Client: My target is a DUF3144 domain-containing protein from Betaproteobacteria: MTTERSSNISQDDQVFFDLVTRFINEANKMNDEKHHRSRVSAALLFAAARYNAFTWMHRGDDNNPGQTADEAEKFFAAHYRSMFLENVEFLKARAD
My starting nanobody is: QVQLQESGGGLVQAGGSLRLSCATSTHTFSRYLMAWFRQAPGKEREFVAVLSQYGDYSDYANSVKNRFTISRDNAKNTVYLQMNSLKPEDTAVYYCAAKRLFFGNLRSPKNYNWGQGTQVTVSS

In silico complex, binder last:
């Protein structure tokens, strides 16, 4: 699975996608180690949820997705929806 | 790199209403979280409102809550700010802003792509 985007992206976007690539490479290693893709996918989603909850609980001005867990949940849910749908389009374009 | 153009600013009396629009030519508009900020003379740019790509997350500055409504039409590549019950303290240049990634504080002006701004003047 590839996540690298082509040219004409900002330096901040490049740093972000480098991090994404590192996570994907680790997930691919788990697949190579005979873990089912569905299990790896579930584990990655859970890890994201835990890390985001931890980040929210230690929030400051620079990372404030909401004052309550309910507000934060809505922020992260909207974020995931947007990212998932964008990646479906990205992967469709690469299937040629 | 998204290019944003605001419109709909002008002079309006206190208590009145105004609708701002922000359009772009990019067909990737639906990938952007959209926000409005404003800047009064001598003050820092302040957060007004933000709306997620599909409209399922929004946030407003306390000073405009229940008076302003952010909305978007992804088919028209346009975001709107409906401003009701306008006050003289709403006088500012209003900026449309776009961000692809949710990380960080959405109320902070950091990491947004900016439009040129449109003047809103509210007379008493």
């Amino acid at each position: 699975m590839t996540t690298e985007r082509s040219s004409n992206i900002s330096q901040d976007d490049q740093v972000f996608f480098d991090l994404v690539t590192r996570f994907i490479n680790e997930a691919n290693k788990m697949n190579d180690e005979k873990h089912h893709r569905s299990r790896v996918s579930a584990a990655l989603l859970f890890a994201a949820a835990r890390y985001n909850a931890f980040t929210w609980m230690h929030r400051g001005d620079d990372n404030n997705p909401g004052q309550t867990a309910d507000e934060a949940e809505k922020f992260f849910a909207a974020h995931y929806r947007s990212m998932f749908l964008e990646n479906v389009e990205f992967l469709k374009a690469r299937a040629d | 790199q998204v290019q944003l153009q605001e419109s709909g600013g002008g002079l309006v009396q206190a208590g009145g209403s105004l609708r701002l629009s922000c359009a772009t030519s990019t067909h990737t508009f639906s990938r952007y979280l959209m926000a409005w900020f404003r800047q009064a003379p001598g003050k820092e740019r302040e957060f007004v409102a933000v709306l997620s790509q599909y409209g399922d997350y929004s946030d407003y500055a306390n000073s405009v809550k229940n008076r302003f409504t952010i909305s978007r039409d992804n088919a028209k590549n346009t975001v709107y700010l409906q401003m009701n019950s306008l006050k003289p303290e709403d006088t500012a240049v209003y900026y449309c802003a776009a961000k692809r990634l949710f990380f960080g504080n959405l109320r902070s002006p950091k990491n947004y792509n900016w439009g040129q701004g449109t003047q809103v003047t509210v007379s008493s």
Where does it sit?

Consultant: Mostly on a helical face that includes the target's Phe16 and Lys74 to Glu86, beside a loop around Asn64. Numbering runs sequentially along each chain, not by an antibody scheme. All structures and effects of mutations here are computed, not measured. The template is the best design so far, initially your starting sequence.

Client: Is R100F+L101D worth synthesizing for tighter binding?

Consultant: No, it is predicted to bind far worse. In the binder's CDR3, Arg100 forms a salt bridge with the target's Glu86, and Leu101 rests against its Phe16. The design has no reliable pose, plausibly because it removes that charge pair and puts an acid beside an aromatic ring.

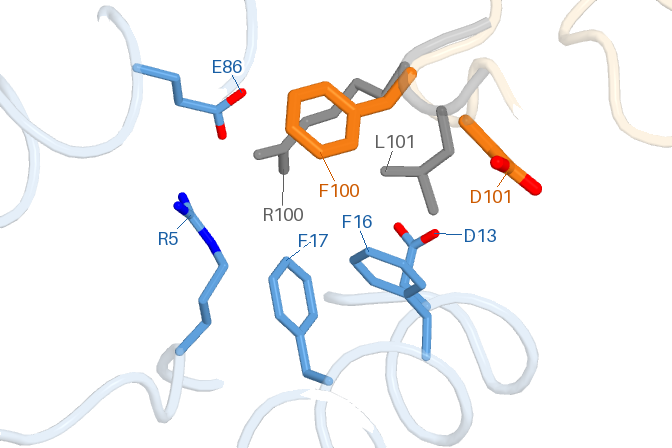
R100F+L101D laid onto the template's pose near the target's Phe16 and Glu86, with old side chains gray, new ones orange and target residues blue. Dashes in these pictures mark polar contacts in a single prediction; the description keeps to bonds found in a majority of the models.

Client: How does R31Q+Y57F bind compared with the template?

Consultant: More weakly, by prediction. Arg31 in CDR1 lies against the target's Glu86, close to the like charge of its Arg5, while Tyr57 in CDR2 contacts the target's Lys74 and Phe75. With one losing its charge and the other its hydroxyl, placement becomes uncertain. Either could be responsible.

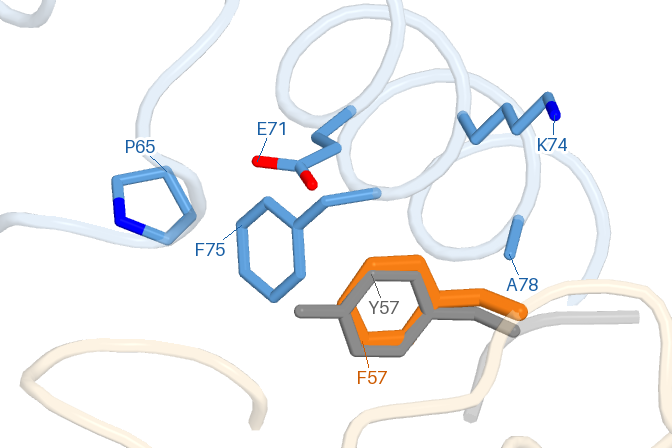
Y57F near the target's Lys74 and Phe75.

Client: Does K99R retain less affinity?

Consultant: No, predicted affinity is about the same. Neither lysine nor arginine at this CDR3 position touches the target consistently. The binder's Asn105 stops packing against the target's Asp61, at no evident cost.

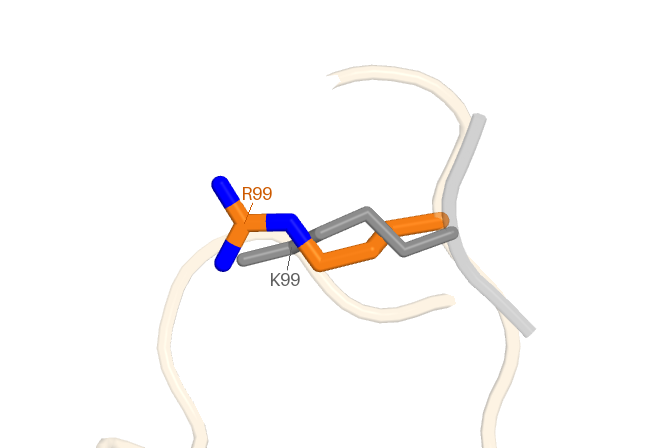
K99R, with no target residue close enough to draw.

Client: Is R100L+L101Y a gain, a loss or neutral?

Consultant: A large predicted loss. Leucine cannot replace the salt bridge to the target's Glu86, and tyrosine adds bulk beside its Phe16. No dependable pose emerges to show which matters more.

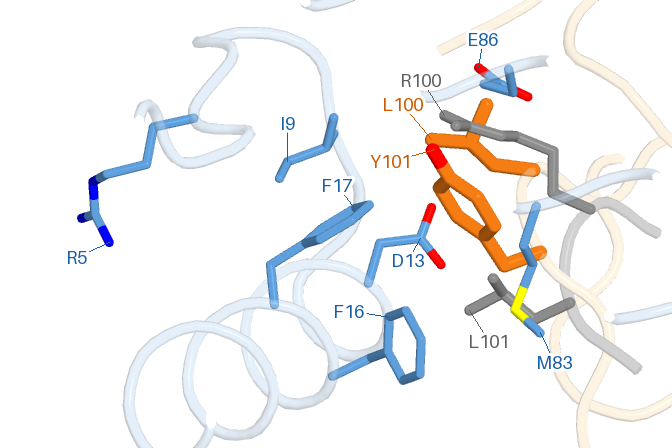
R100L+L101Y near the target's Phe16, Phe17 and Glu86.

Client: Does F102L lose or gain affinity?

Consultant: Neither, in the prediction. Phe102 in CDR3 touches the target's Phe75 and His79, and leucine keeps only His79. The binder's Asn105 loses its packing on Asp61, but its Phe103 now reaches the target's Phe16, which may compensate.

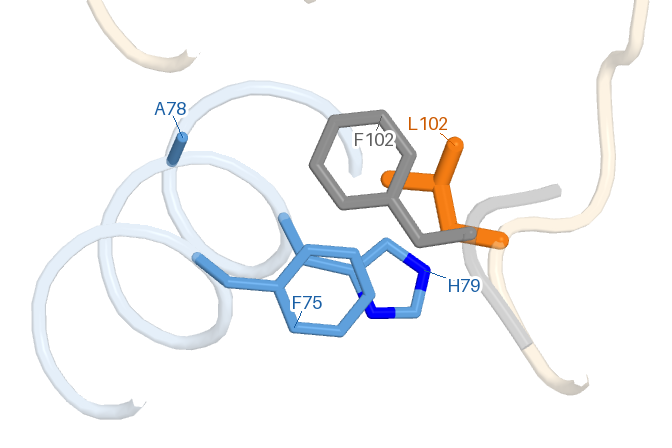
F102L near the target's Phe75 and His79.

Client: What does K110I do to affinity?

Consultant: Nothing meaningful is predicted. The binder's Lys110 only grazes the target's Asp62, and isoleucine makes no lasting contact, so this CDR3 position seems peripheral. Asn105 again loses its packing on Asp61.

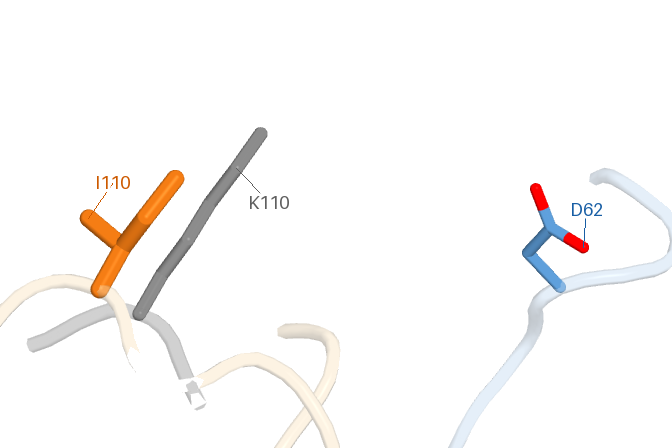
K110I near the target's Asp62.

Client: Is R100V worth making?

Consultant: No, it is expected to bind worse. Valine is short and uncharged, so it cannot pair with the target's Glu86, and the pose becomes unreliable. This single mutation suggests that losing Arg100 also contributes to both earlier losses involving it.

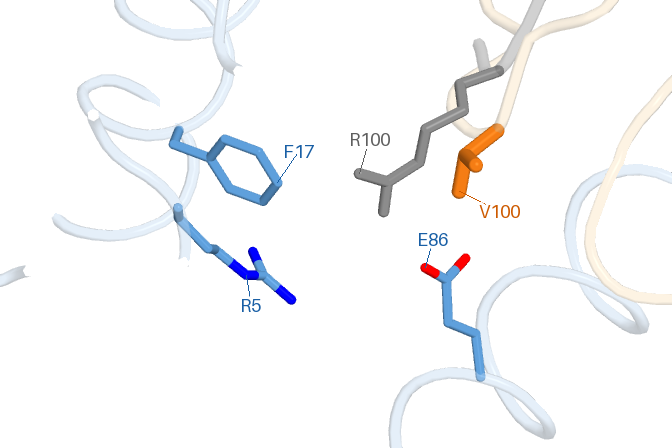
R100V near the target's Arg5, Phe17 and Glu86.

Client: How does Y54G compare with the template?

Consultant: It is predicted to bind more weakly. Tyr54 in CDR2 lies across the target's Arg81, Ser82 and Leu85. Glycine leaves no side chain to cover that patch, probably explaining why the binder finds no settled position.

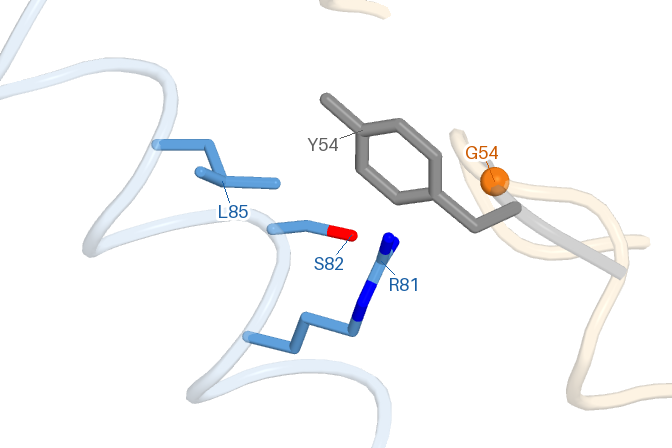
Y54G near the target's Arg81, Ser82 and Leu85.

Client: Does R31S+Y57R retain less affinity?

Consultant: Yes, less is predicted, and the pose is uncertain. Serine offers little to replace Arg31's contact with the target's Glu86, while arginine swaps Tyr57's ring for a positive charge near the target's Lys74. I cannot separate their effects.

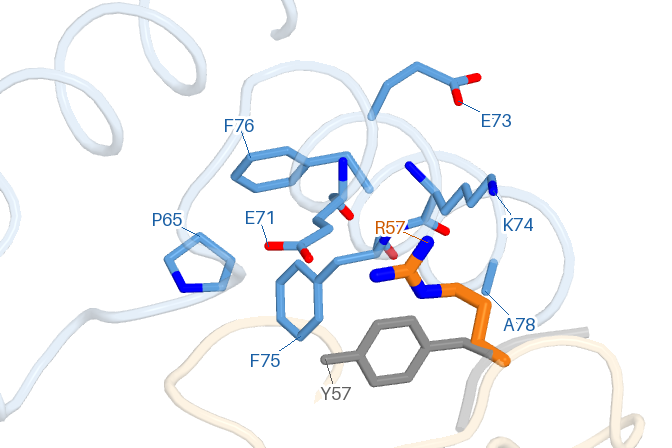
Y57R laid onto the template's pose, near the target's Glu71, Lys74 and Phe75.

Client: Is D56L a gain, a loss or neutral?

Consultant: A large predicted loss. Asp56 in CDR2 sits against the target's Ala78 and forms a salt bridge with its Arg81. Leucine yields no trustworthy pose, suggesting that hydrophobic bulk cannot substitute for the charge pair.

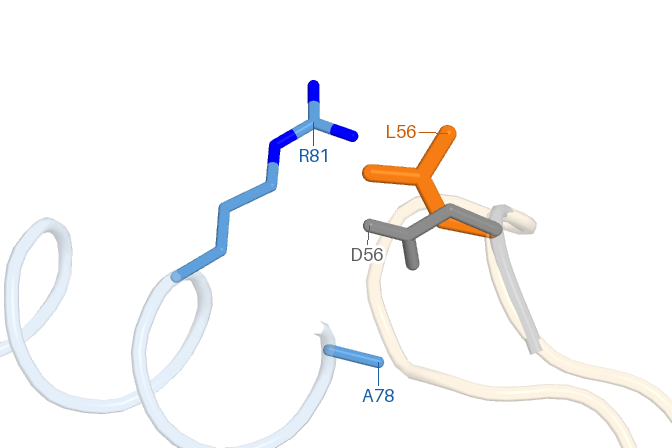
D56L laid onto the template's pose, near the target's Ala78 and Arg81.

Client: Does G104F lose or gain affinity?

Consultant: It gains predicted affinity and becomes the template. Gly104 in CDR3 only brushes the target's Asp62 and Asn63, whereas phenylalanine nestles against its Phe75 and Phe76, probably burying more hydrophobic surface. The pose also shifts. The binder's Arg31 gains a salt bridge to Glu89, Leu101 moves from Phe16 to His79, Phe102 moves from His79 to Asp13, and Asn105 loses its hydrogen bond to Asp61's backbone.

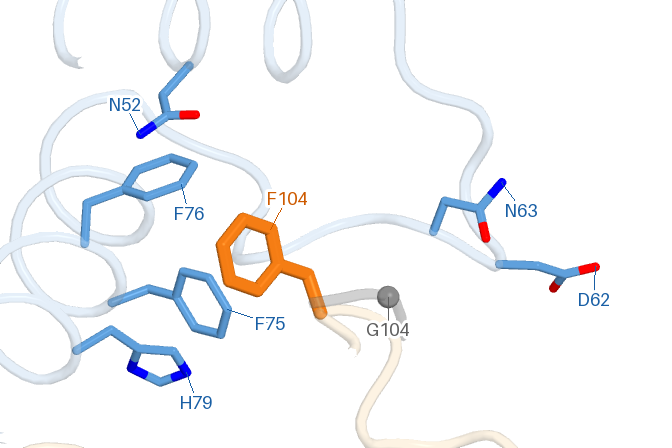
G104F near the target's Asp62, Asn63, Phe75 and Phe76.

Client: What does R31T+Y54W do to affinity?

Consultant: It lowers predicted affinity sharply, leaving no credible pose. Threonine gives up Arg31's new salt bridge to the target's Glu89, and tryptophan may fit the target's Arg81, Ser82 and Leu85 less well than tyrosine. Neither mutation can be singled out.

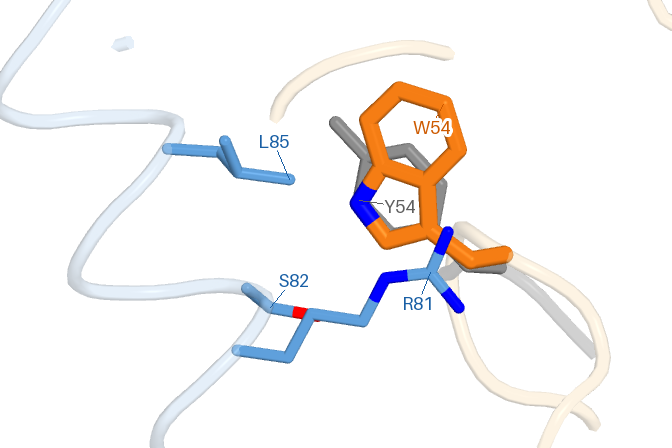
Y54W near the target's Arg81, Ser82 and Leu85.

Client: Is Q53P worth synthesizing?

Consultant: Yes, it is predicted to bind more tightly, so it joins G104F in the template. Gln53 in CDR2 hydrogen-bonds to the target's Ser82 and packs against it, while proline keeps only the packing. The binder's Leu101 and Phe104 both gain contact with the target's Met83. Proline may stiffen the loop and let the binder settle more snugly.

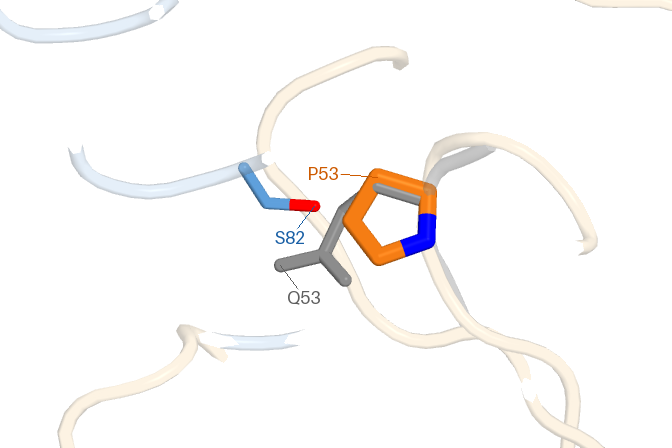
Q53P beside the target's Ser82.

Client: How does Y54R+R107L bind compared with that template?

Consultant: Far more weakly, by prediction. Arg54 still touches the target's Arg81 and Leu85, but loses Ser82 and brings a like charge close to Arg81. The binder's Phe104 also loses Met83. Position 107 in CDR3 merely skims the target's loop, at Asn63 before and Asn64 after, so I suspect Y54R, though the design does not isolate it.

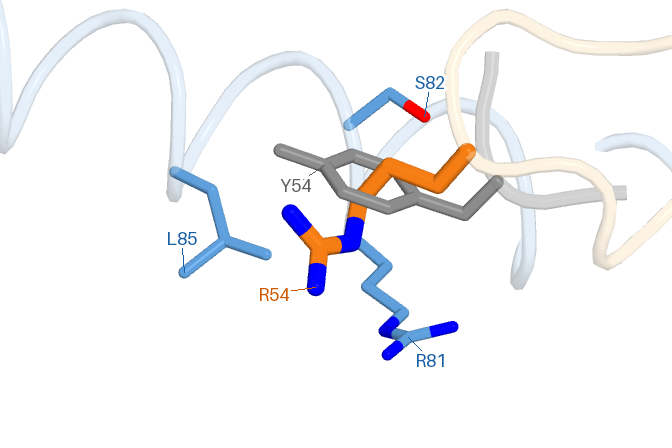
Y54R near the target's Arg81, Ser82 and Leu85.

Client: Does Y57M retain less affinity?

Consultant: Yes, much less is predicted. Methionine touches the target's Phe75 as tyrosine does, and the binder's Asn105 even gains packing and a backbone hydrogen bond with the target's Asn63. These contacts do not explain the drop.

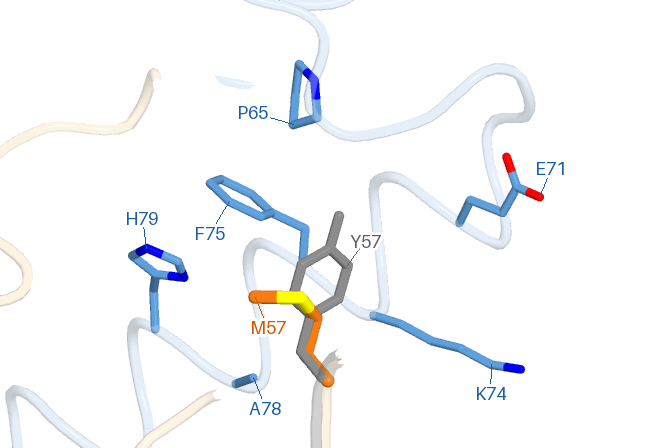
Y57M near the target's Lys74, Phe75 and Ala78.

Client: Is R31Y+L101V a gain, a loss or neutral?

Consultant: A predicted gain, and both mutations carry forward. Tyr31 keeps contact with the target's Glu86 and replaces the Glu89 salt bridge with a hydrogen bond, so a charge seems unnecessary here. The smaller Val101 rests on the target's Ser82 instead of His79 and Met83. The credit could belong to either or both.

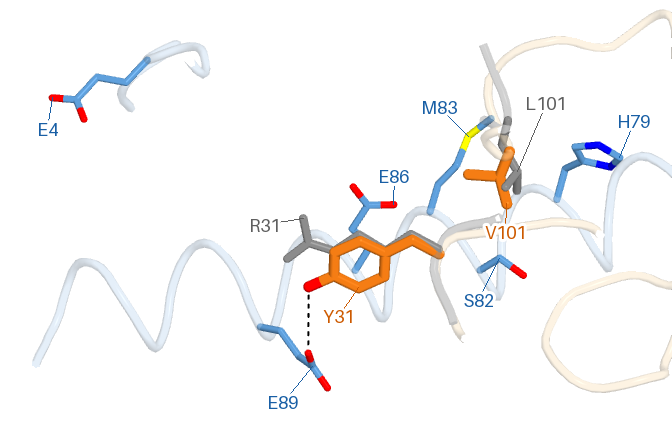
R31Y+L101V near the target's His79, Ser82, Met83, Glu86 and Glu89.

Client: Which design is best overall?

Consultant: R31Y+Q53P+L101V+G104F, with a confidently modelled interface and far better predicted binding than the start: QVQLQESGGGLVQAGGSLRLSCATSTHTFSYYLMAWFRQAPGKEREFVAVLSPYGDYSDYANSVKNRFTISRDNAKNTVYLQMNSLKPEDTAVYYCAAKRVFFFNLRSPKNYNWGQGTQVTVSS

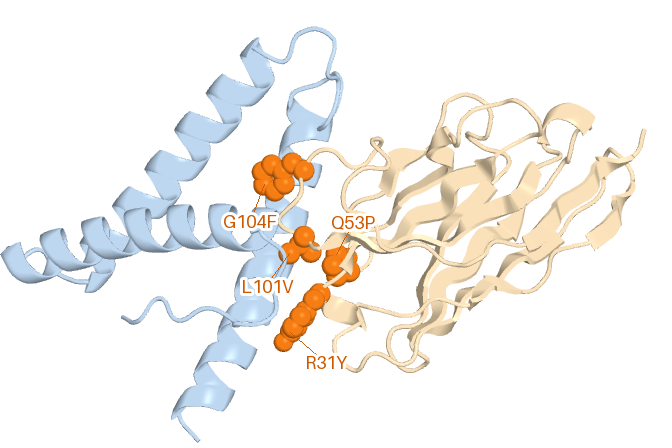
The final complex, with the target pale blue, the binder pale orange and side chains that differ from the start as orange spheres.

Client: What does this target want from a binder?

Consultant: The predictions favor hydrophobic packing flanked by two salt bridges, from the binder's Asp56 to the target's Arg81 and from its Arg100 to Glu86. At the center they favor Phe104, which in the final design meets the target's Phe75, Phe76, His79 and Met83 and makes a backbone hydrogen bond to Asn64.

They also favor keeping Tyr54 over the target's Arg81, Ser82 and Leu85, and Tyr57 against its Lys74 and Phe75. Compact Pro53 suits the target's Ser82, and Tyr31 and Val101 are favored as a pair. The binder's positions 99, 102 and 110 tolerate the swaps tried in the starting design. Avoid uncharged replacements for Asp56 or Arg100, removing either CDR2 tyrosine's ring and, more tentatively, placing positive charge beside the target's Arg81 or Lys74.